# Designing a minibinder against an Aspergillus Ecp2 domain protein

This site asks one small protein to satisfy several kinds of chemistry at once. A greasy N-terminal helix lies beside strands that mix aromatic and polar side chains, and the surrounding loops expose backbone groups and charges of both signs. Covering the greasy parts risks burying polar ones without a partner.

The target is an Ecp2 effector protein domain-containing protein from Aspergillus, and the binder is a 77-residue helical miniprotein. All structures and binding outcomes here are computed predictions, not measurements.

Target sequence: MRLILASVLVALAGHPVAAYKNWDFYLFKPGCNPDDVDLGLYLYHTIGTRAQPCTRIDNQDFNLTEVDSLSWKSPVAERAQFDLCMFEDGECSMRVVDEVRNQWDICHKYIGWKGYKVVPIGAPCV

Starting binder: QPYTPEEQLQMLMDELIYAAEGLIKALGPPATEELKEALRRARKEGTTEAFRELAREIEKYQRRYDRLERRRGRRPQ

This is the structural model for those sequences.
Amino acid sequence: MRLILASVLVALAGHPVAAYKNWDFYLFKPGCNPDDVDLGLYLYHTIGTRAQPCTRIDNQDFNLTEVDSLSWKSPVAERAQFDLCMFEDGECSMRVVDEVRNQWDICHKYIGWKGYKVVPIGAPCV
Amino acid sequence: QPYTPEEQLQMLMDELIYAAEGLIKALGPPATEELKEALRRARKEGTTEAFRELAREIEKYQRRYDRLERRRGRRPQ
Repeated sequence: MRLILASVLVALAGHPVAAYKNWDFYLFKPGCNPDDVDLGLYLYHTIGTRAQPCTRIDNQDFNLTEVDSLSWKSPVAERAQFDLCMFEDGECSMRVVDEVRNQWDICHKYIGWKGYKVVPIGAPCV
Repeated sequence: QPYTPEEQLQMLMDELIYAAEGLIKALGPPATEELKEALRRARKEGTTEAFRELAREIEKYQRRYDRLERRRGRRPQ
């Protein structure tokens, strides 16, 4: 960790002011409070800078029965760049059953979907 | 497609976020309130300055975690 921190501090010192632009996606155990999110509840966390093809969550190191909610953030600026599409199956080949469009959504209820995509804002899920 | 320099910087900022949340999980709230606030600020403001402050908080809490693990006899330093 210390070597990683030193590298990051050097890189940050050498760059002009930059806006953080990545999308951010969590799955949480029960207890998510949108006014004070307890990050210790996370089961899954992924961050990306680009659209992401289908990713299944039913083959991870946690049981889907533990998942109660999700949080989706698409950069802190009001110009969201990505949307979240959630599919009933892990291959994203069946029905879209949930989505988060053009907004952050904190402690969004998990309804049992098994795969997701990150698409450019406004793009169709399929 | 290879990542651009800007995208590479974003990925380094992501490493700080991952490190911070790992410490929050390991040390538990309320022991990490200042780290949580630095993380919240960095993600809200999105500036290199805010991420530098986050990195300093991460270092502080990492040292605290390492000290605790030495006392428990795990991961001796």

Each design mutates the binder and is compared with the working design, meaning the best so far.

## Design 1

The mutations are L to E at position 16, K to I at 36 and D to W at 66. This design underperforms in silico, with no reliable placement on the target. Binder L16, in helix 1, rests against target V8, while D66, in helix 3, forms a salt bridge with target R2. K36 has no lasting contact. Putting charge against the greasy helix and removing an ion pair are both plausible costs.

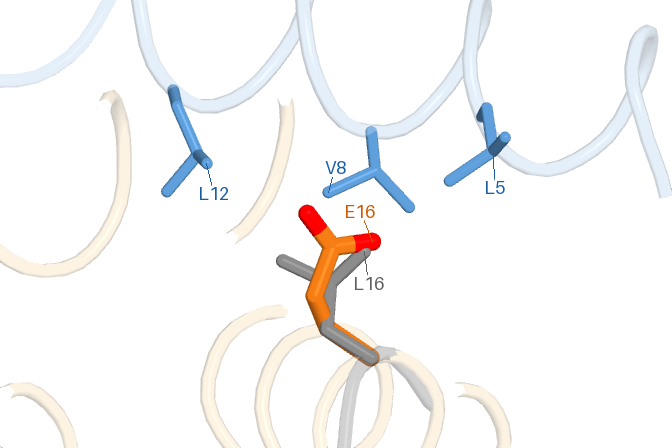
L to E at 16, overlaid on the earlier pose near target L5, V8 and L12, with the old side chain gray, the new one orange and the target blue. Here and below, any dashes link polar atoms that lie close in one sampled model; a bond that most other predictions lack is treated as absent in the text.

## Design 2

With A to V at position 19 and F to L at 51, predicted affinity is lower and the binding mode becomes uncertain. Binder A19 only grazes target M1, but F51, in helix 3, leans on target Y20. Leucine may be a poor substitute for that ring, though the bulkier valine could also contribute.

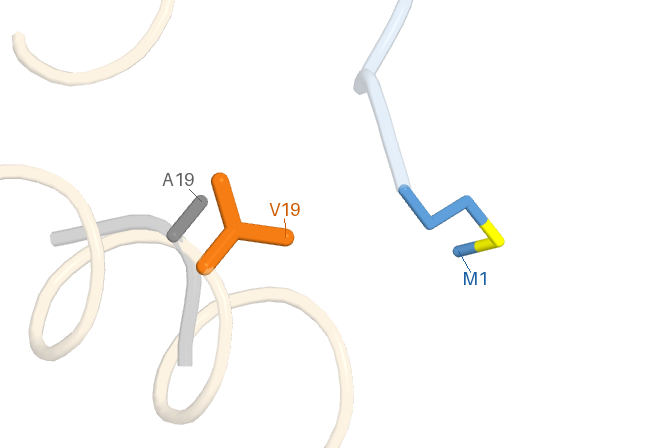
A to V at 19, with target M1.

## Design 3

This design combines P to E at position 2, Q to N at 10 and Y to I at 18. It underperforms in silico and finds no dependable pose. All three original residues hydrogen-bond to the target: P2 through its backbone to R50, Q10 to the A19 and K21 backbone, and Y18 to the I47 backbone. Y18 also covers target H45 and I47. The loss cannot be assigned to one mutation.

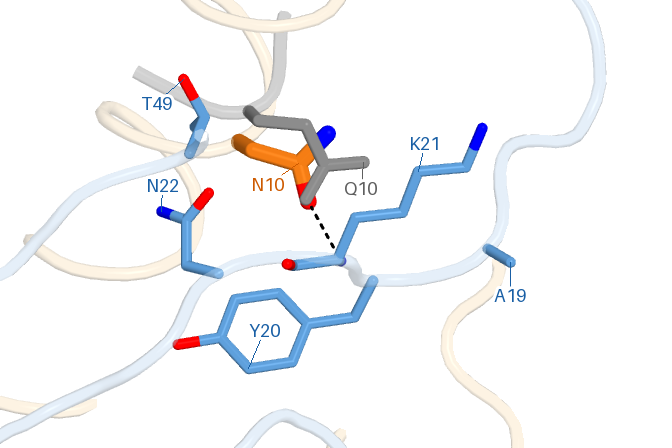
Q to N at 10, with target A19, Y20, K21, N22 and T49.

## Design 4

Q to N at position 10 is now made alone. Predicted affinity is higher, and this becomes the working design. The shorter amide, in helix 1, gives up the bond to target A19 but keeps those to K21 and N22, and sits against Y20 and N22. Binder L9 also gains contact with target L12. Asparagine probably fits this loop more snugly, which points to position 2 or 18 as the trouble in design 3.

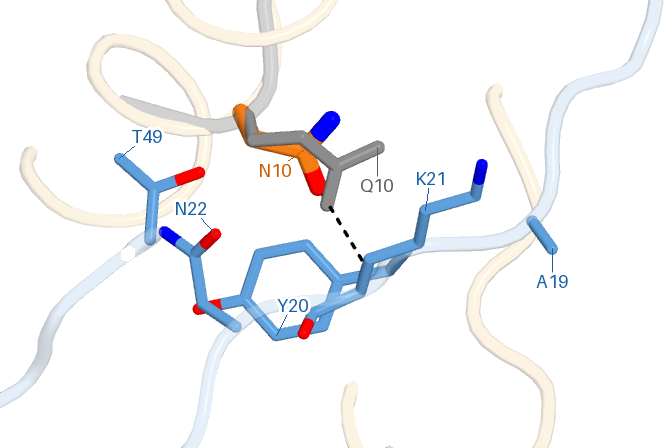
Q to N at 10, beside target A19, Y20, K21, N22 and T49.

## Design 5

Next come Y to M at position 18 and K to M at 25, both in helix 1. The pair underperforms in silico, leaving no trustworthy complex. Binder Y18 bonds to the backbone of target I47, and K25 to that of Y42. Methionine offers nonpolar bulk but cannot donate either hydrogen bond, which may explain the drop.

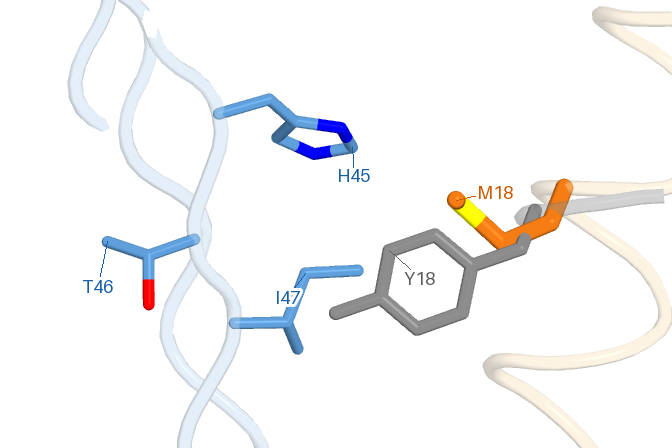
Y to M at 18, with target H45, T46 and I47.

## Design 6

After Y to Q at position 3 and L to F at 9, predicted affinity is far lower, with no settled pose. Binder Y3, in the N-terminal loop, lies against target T49 and R50, and L9 fits among target A11, L12 and H15. The design may suffer from losing one ring, from crowding in another, or both.

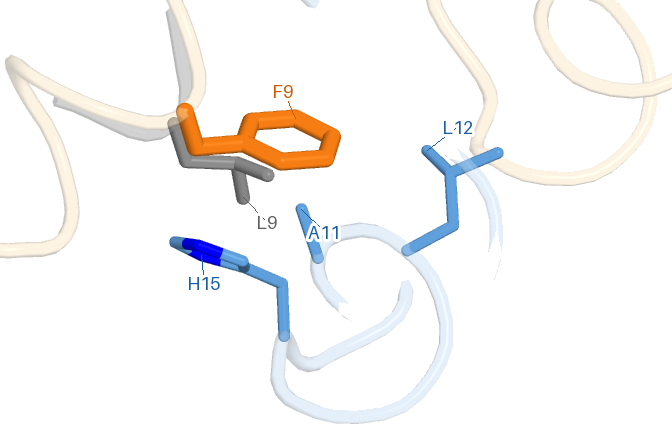
L to F at 9, with target A11, L12 and H15.

## Design 7

The mutations are N to V at position 10, Y to K at 18 and I to R at 58. They underperform badly in silico, and docking becomes unreliable. Valine lacks the amide that bonds to the target K21 backbone, lysine lacks the ring that covers H45 and I47, and arginine brings charge to where helix 3 meets target L5. Any of these could be responsible.

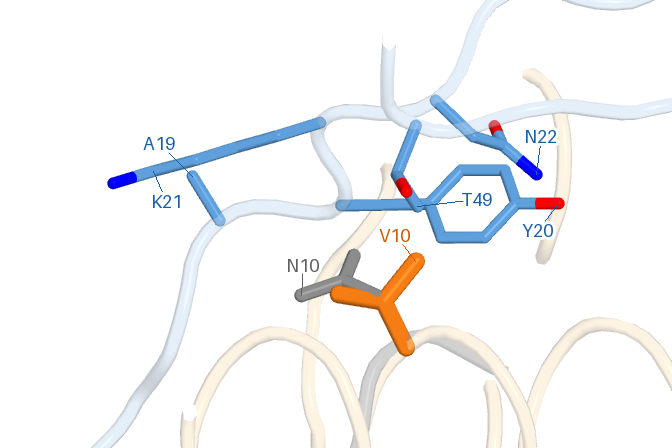
N to V at 10, with target A19, Y20, K21, N22 and T49.

## Design 8

With K to R at position 25 and K to E at 44, predicted affinity is higher, and both are carried forward. Like the lysine, R25 touches and hydrogen-bonds to target Y42, though it no longer meets G40. Position 44, in helix 2, only brushes target V76 and W104 either way. Binder A19 loses contact with target L3. These contacts do not explain the gain.

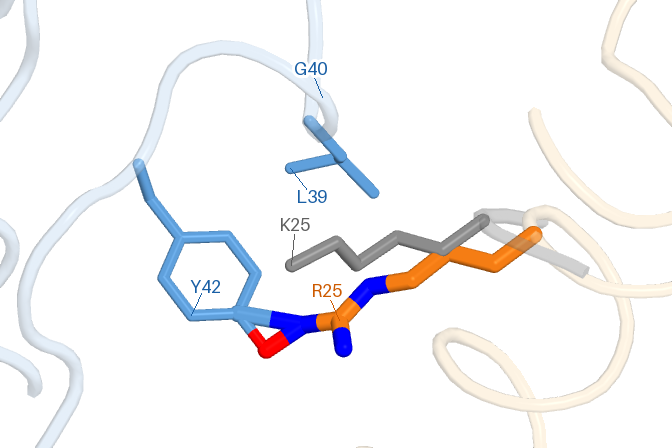
K to R at 25, with target L39, G40 and Y42.

## Design 9

Here the mutations are R to I at position 25, G to I at 46 and A to F at 55. Predicted affinity falls sharply, and no convincing pose emerges. Isoleucine cannot keep R25's hydrogen bond to target Y42. Binder G46, in a loop, pairs backbone to backbone with target A19 and Y20, and A55 sits against target L9. Both spots may be too tight for large side chains.

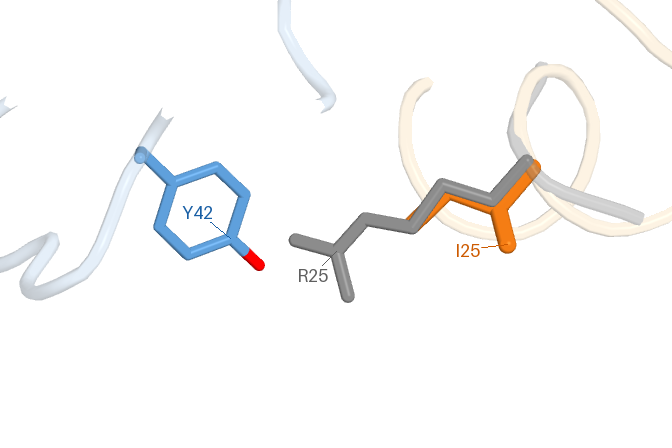
R to I at 25, overlaid on the earlier pose with target Y42.

## Design 10

This design carries L to V at position 39, E to V at 45 and F to Y at 51. It underperforms by a wide margin in silico, without a clear binding mode. Binder L39 and E45, in helix 2, hardly reach the target, whereas F51 contacts target Y20. The added hydroxyl might be buried unpaired, but two new valines could also weaken helix 2.

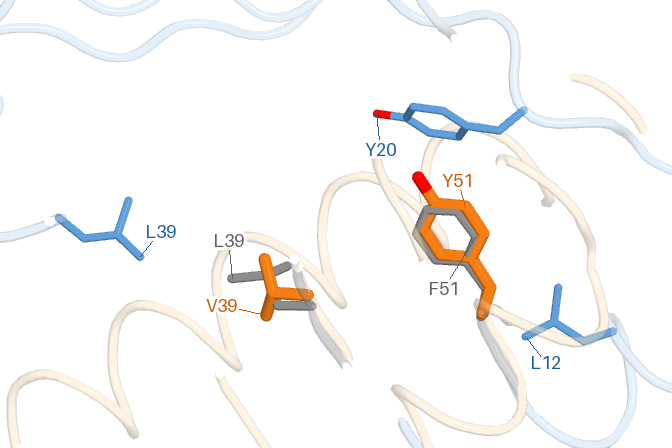
F to Y at 51 and L to V at 39, overlaid on the earlier pose with target L12, Y20 and L39.

## Design 11

Three aromatics enter: E to Y at position 6, G to W at 46 and R to W at 52. Predicted affinity is much lower and the placement is uncertain. The mutations remove the salt bridge from binder E6 to target K21 and the hydrogen bond from R52 to the target L12 backbone. Tryptophan may also obstruct the close backbone approach at 46.

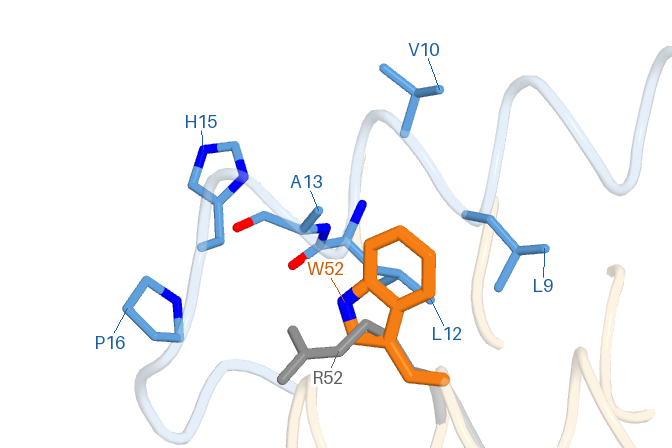
R to W at 52, overlaid on the earlier pose with target L9, V10, L12, A13, H15 and P16.

## Design 12

Helix 1 receives E to Q at position 6, D to S at 14 and E to D at 21. The result outperforms the working design in silico and replaces it. Q6 trades the salt bridge with target K21 for a hydrogen bond to the A19 backbone. S14 keeps the bonds to target Y20 and N22, while D21 keeps those to Y26 and H45 and also touches Y42. Binder T48 gains contacts with target P16 and A18, although N10 no longer presses against N22. Shorter polar side chains may let the binder settle closer, but no mutation is tested alone.

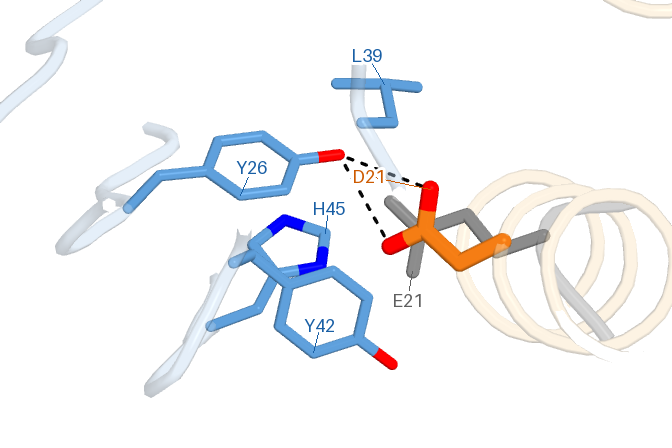
E to D at 21, with target Y26, L39, Y42 and H45.

## Design 13

The only mutation is L to F at position 12, and it underperforms in silico. The leucine, in helix 1, lightly touches target V8 and A11, while the phenylalanine makes no consistent contact. Binder L9 loses target A11, and N10 and T48 lose bonds to the target backbone. The ring seems to disturb the neighboring fit without adding anything.

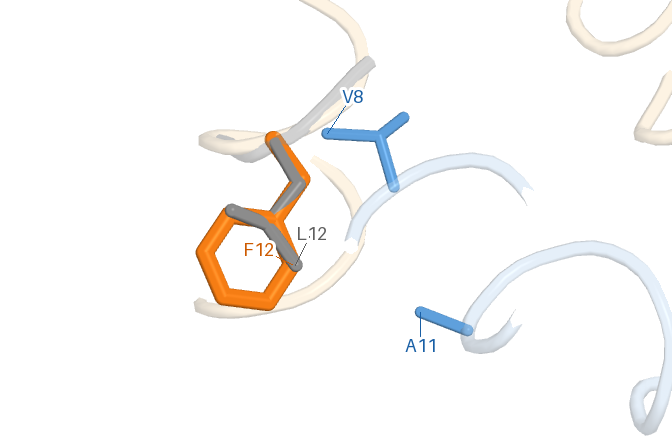
L to F at 12, with target V8 and A11.

## Design 14

Y to G at position 3, on its own, gives far lower predicted affinity and no reliable pose. Glycine removes the ring lying against target T49 and R50 and probably loosens the binder's N-terminal loop. This suggests that losing Y3 also contributed in design 6.

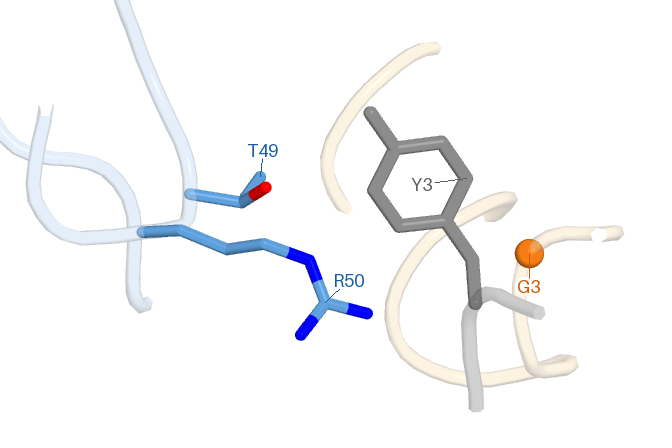
Y to G at 3, with target T49 and R50.

## Design 15

With N to W at position 10 and G to Y at 46, the design underperforms heavily in silico and cannot be placed with confidence. Both original residues hydrogen-bond to the backbone of the target loop spanning A19 to N22. Large rings probably hold the binder away from it.

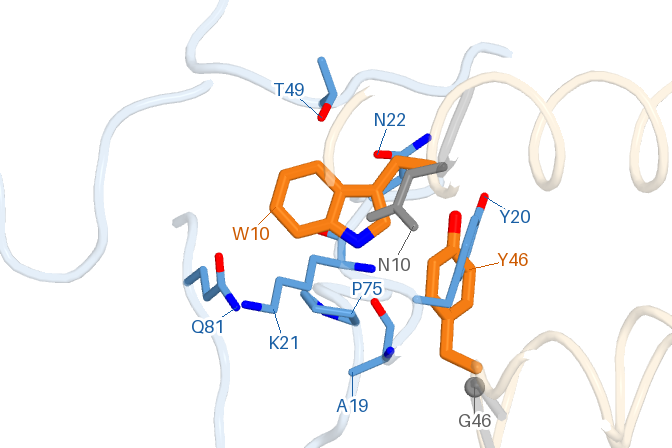
N to W at 10 and G to Y at 46, overlaid on the earlier pose with target A19, Y20, K21, N22, T49, P75 and Q81.

## Design 16

The mutations are Q to E at position 6, K to R at 36 and L to I at 39. Predicted affinity is far higher, and all three enter the working design. E6 restores the salt bridge to target K21. In helix 2, K36 only skimmed target D36, but R36 forms a salt bridge with it and lies along D38 and L39. Binder position 39 shifts from target L39 to D38. Binder I24 also reaches D38, and R25 bonds to the target G40 backbone. Better charge pairing plausibly outweighs the new proximity of two acids, binder D21 and target D38.

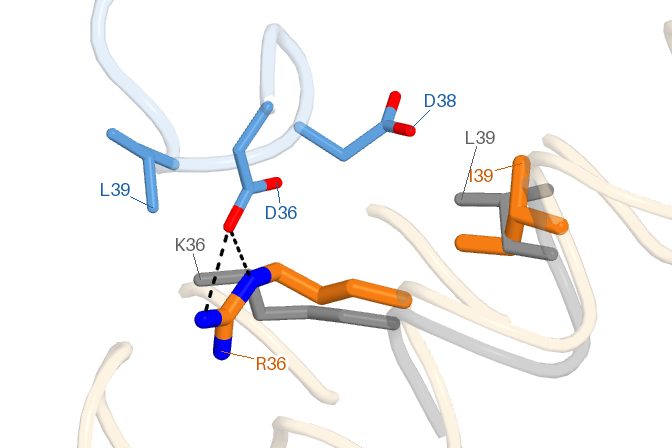
K to R at 36 and L to I at 39, with target D36, D38 and L39.

## Design 17

Y to S at position 3 is paired with F to M at 51. The design falls far short of the working design in silico, with no credible pose. It removes the rings that meet target T49 and R50 and target Y20. Given design 14, losing Y3 could be enough, so the effect of methionine remains unclear.

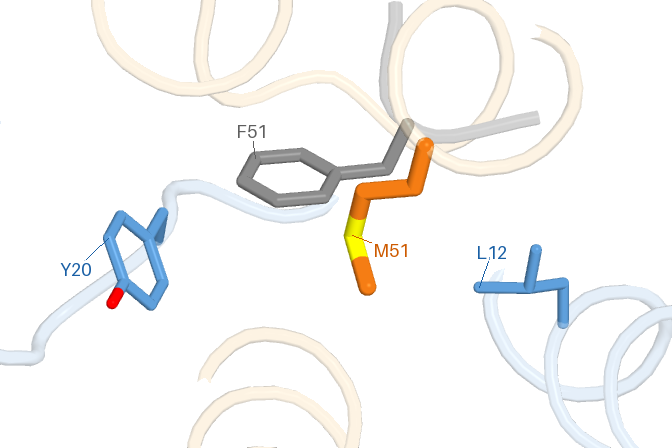
F to M at 51, with target L12 and Y20.

## What this target wants from a binder

The best overall is design 16, which far outperforms the start in silico and has a confidently predicted interface. Its new residues are N10, S14, D21, R25, R36, I39 and E44.

Final binder: QPYTPEEQLNMLMSELIYAADGLIRALGPPATEELREAIRRAREEGTTEAFRELAREIEKYQRRYDRLERRRGRRPQ

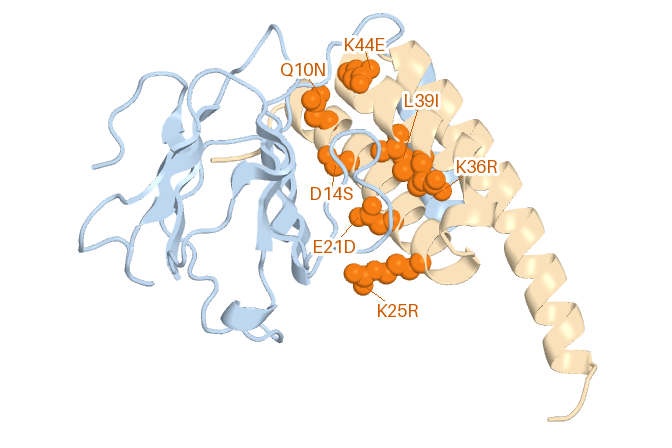
The final complex, with the target pale blue, the binder pale orange and side chains that differ from the start as orange spheres.

The predictions favor an aromatic at binder position 3 against target T49 and R50, a small amide at 10 beside the Y20 to N22 loop, and leucine over phenylalanine at 12. Single mutations support these choices.

The remaining preferences are inferred from combined mutations and modelled contacts. They favor keeping Y18 over target H45 and I47, F51 against target Y20, and G46 for backbone pairing. Aliphatic residues at binder 9, 16, 55 and 58 suit the greasy target helix, and short polar ones at 14 and 21 suit the strands. For charge and hydrogen bonding, the predictions favor binder E6 opposite target K21, E7 opposite R50, R25 at Y42, and R36 and R43 facing the aspartates D36, D38 and D24.

They disfavor bulk at binder positions 10 and 46, loss of the rings at 3, 18 and 51, charge at 16 and 58, and greasy replacements for side chains that hydrogen-bond to the target.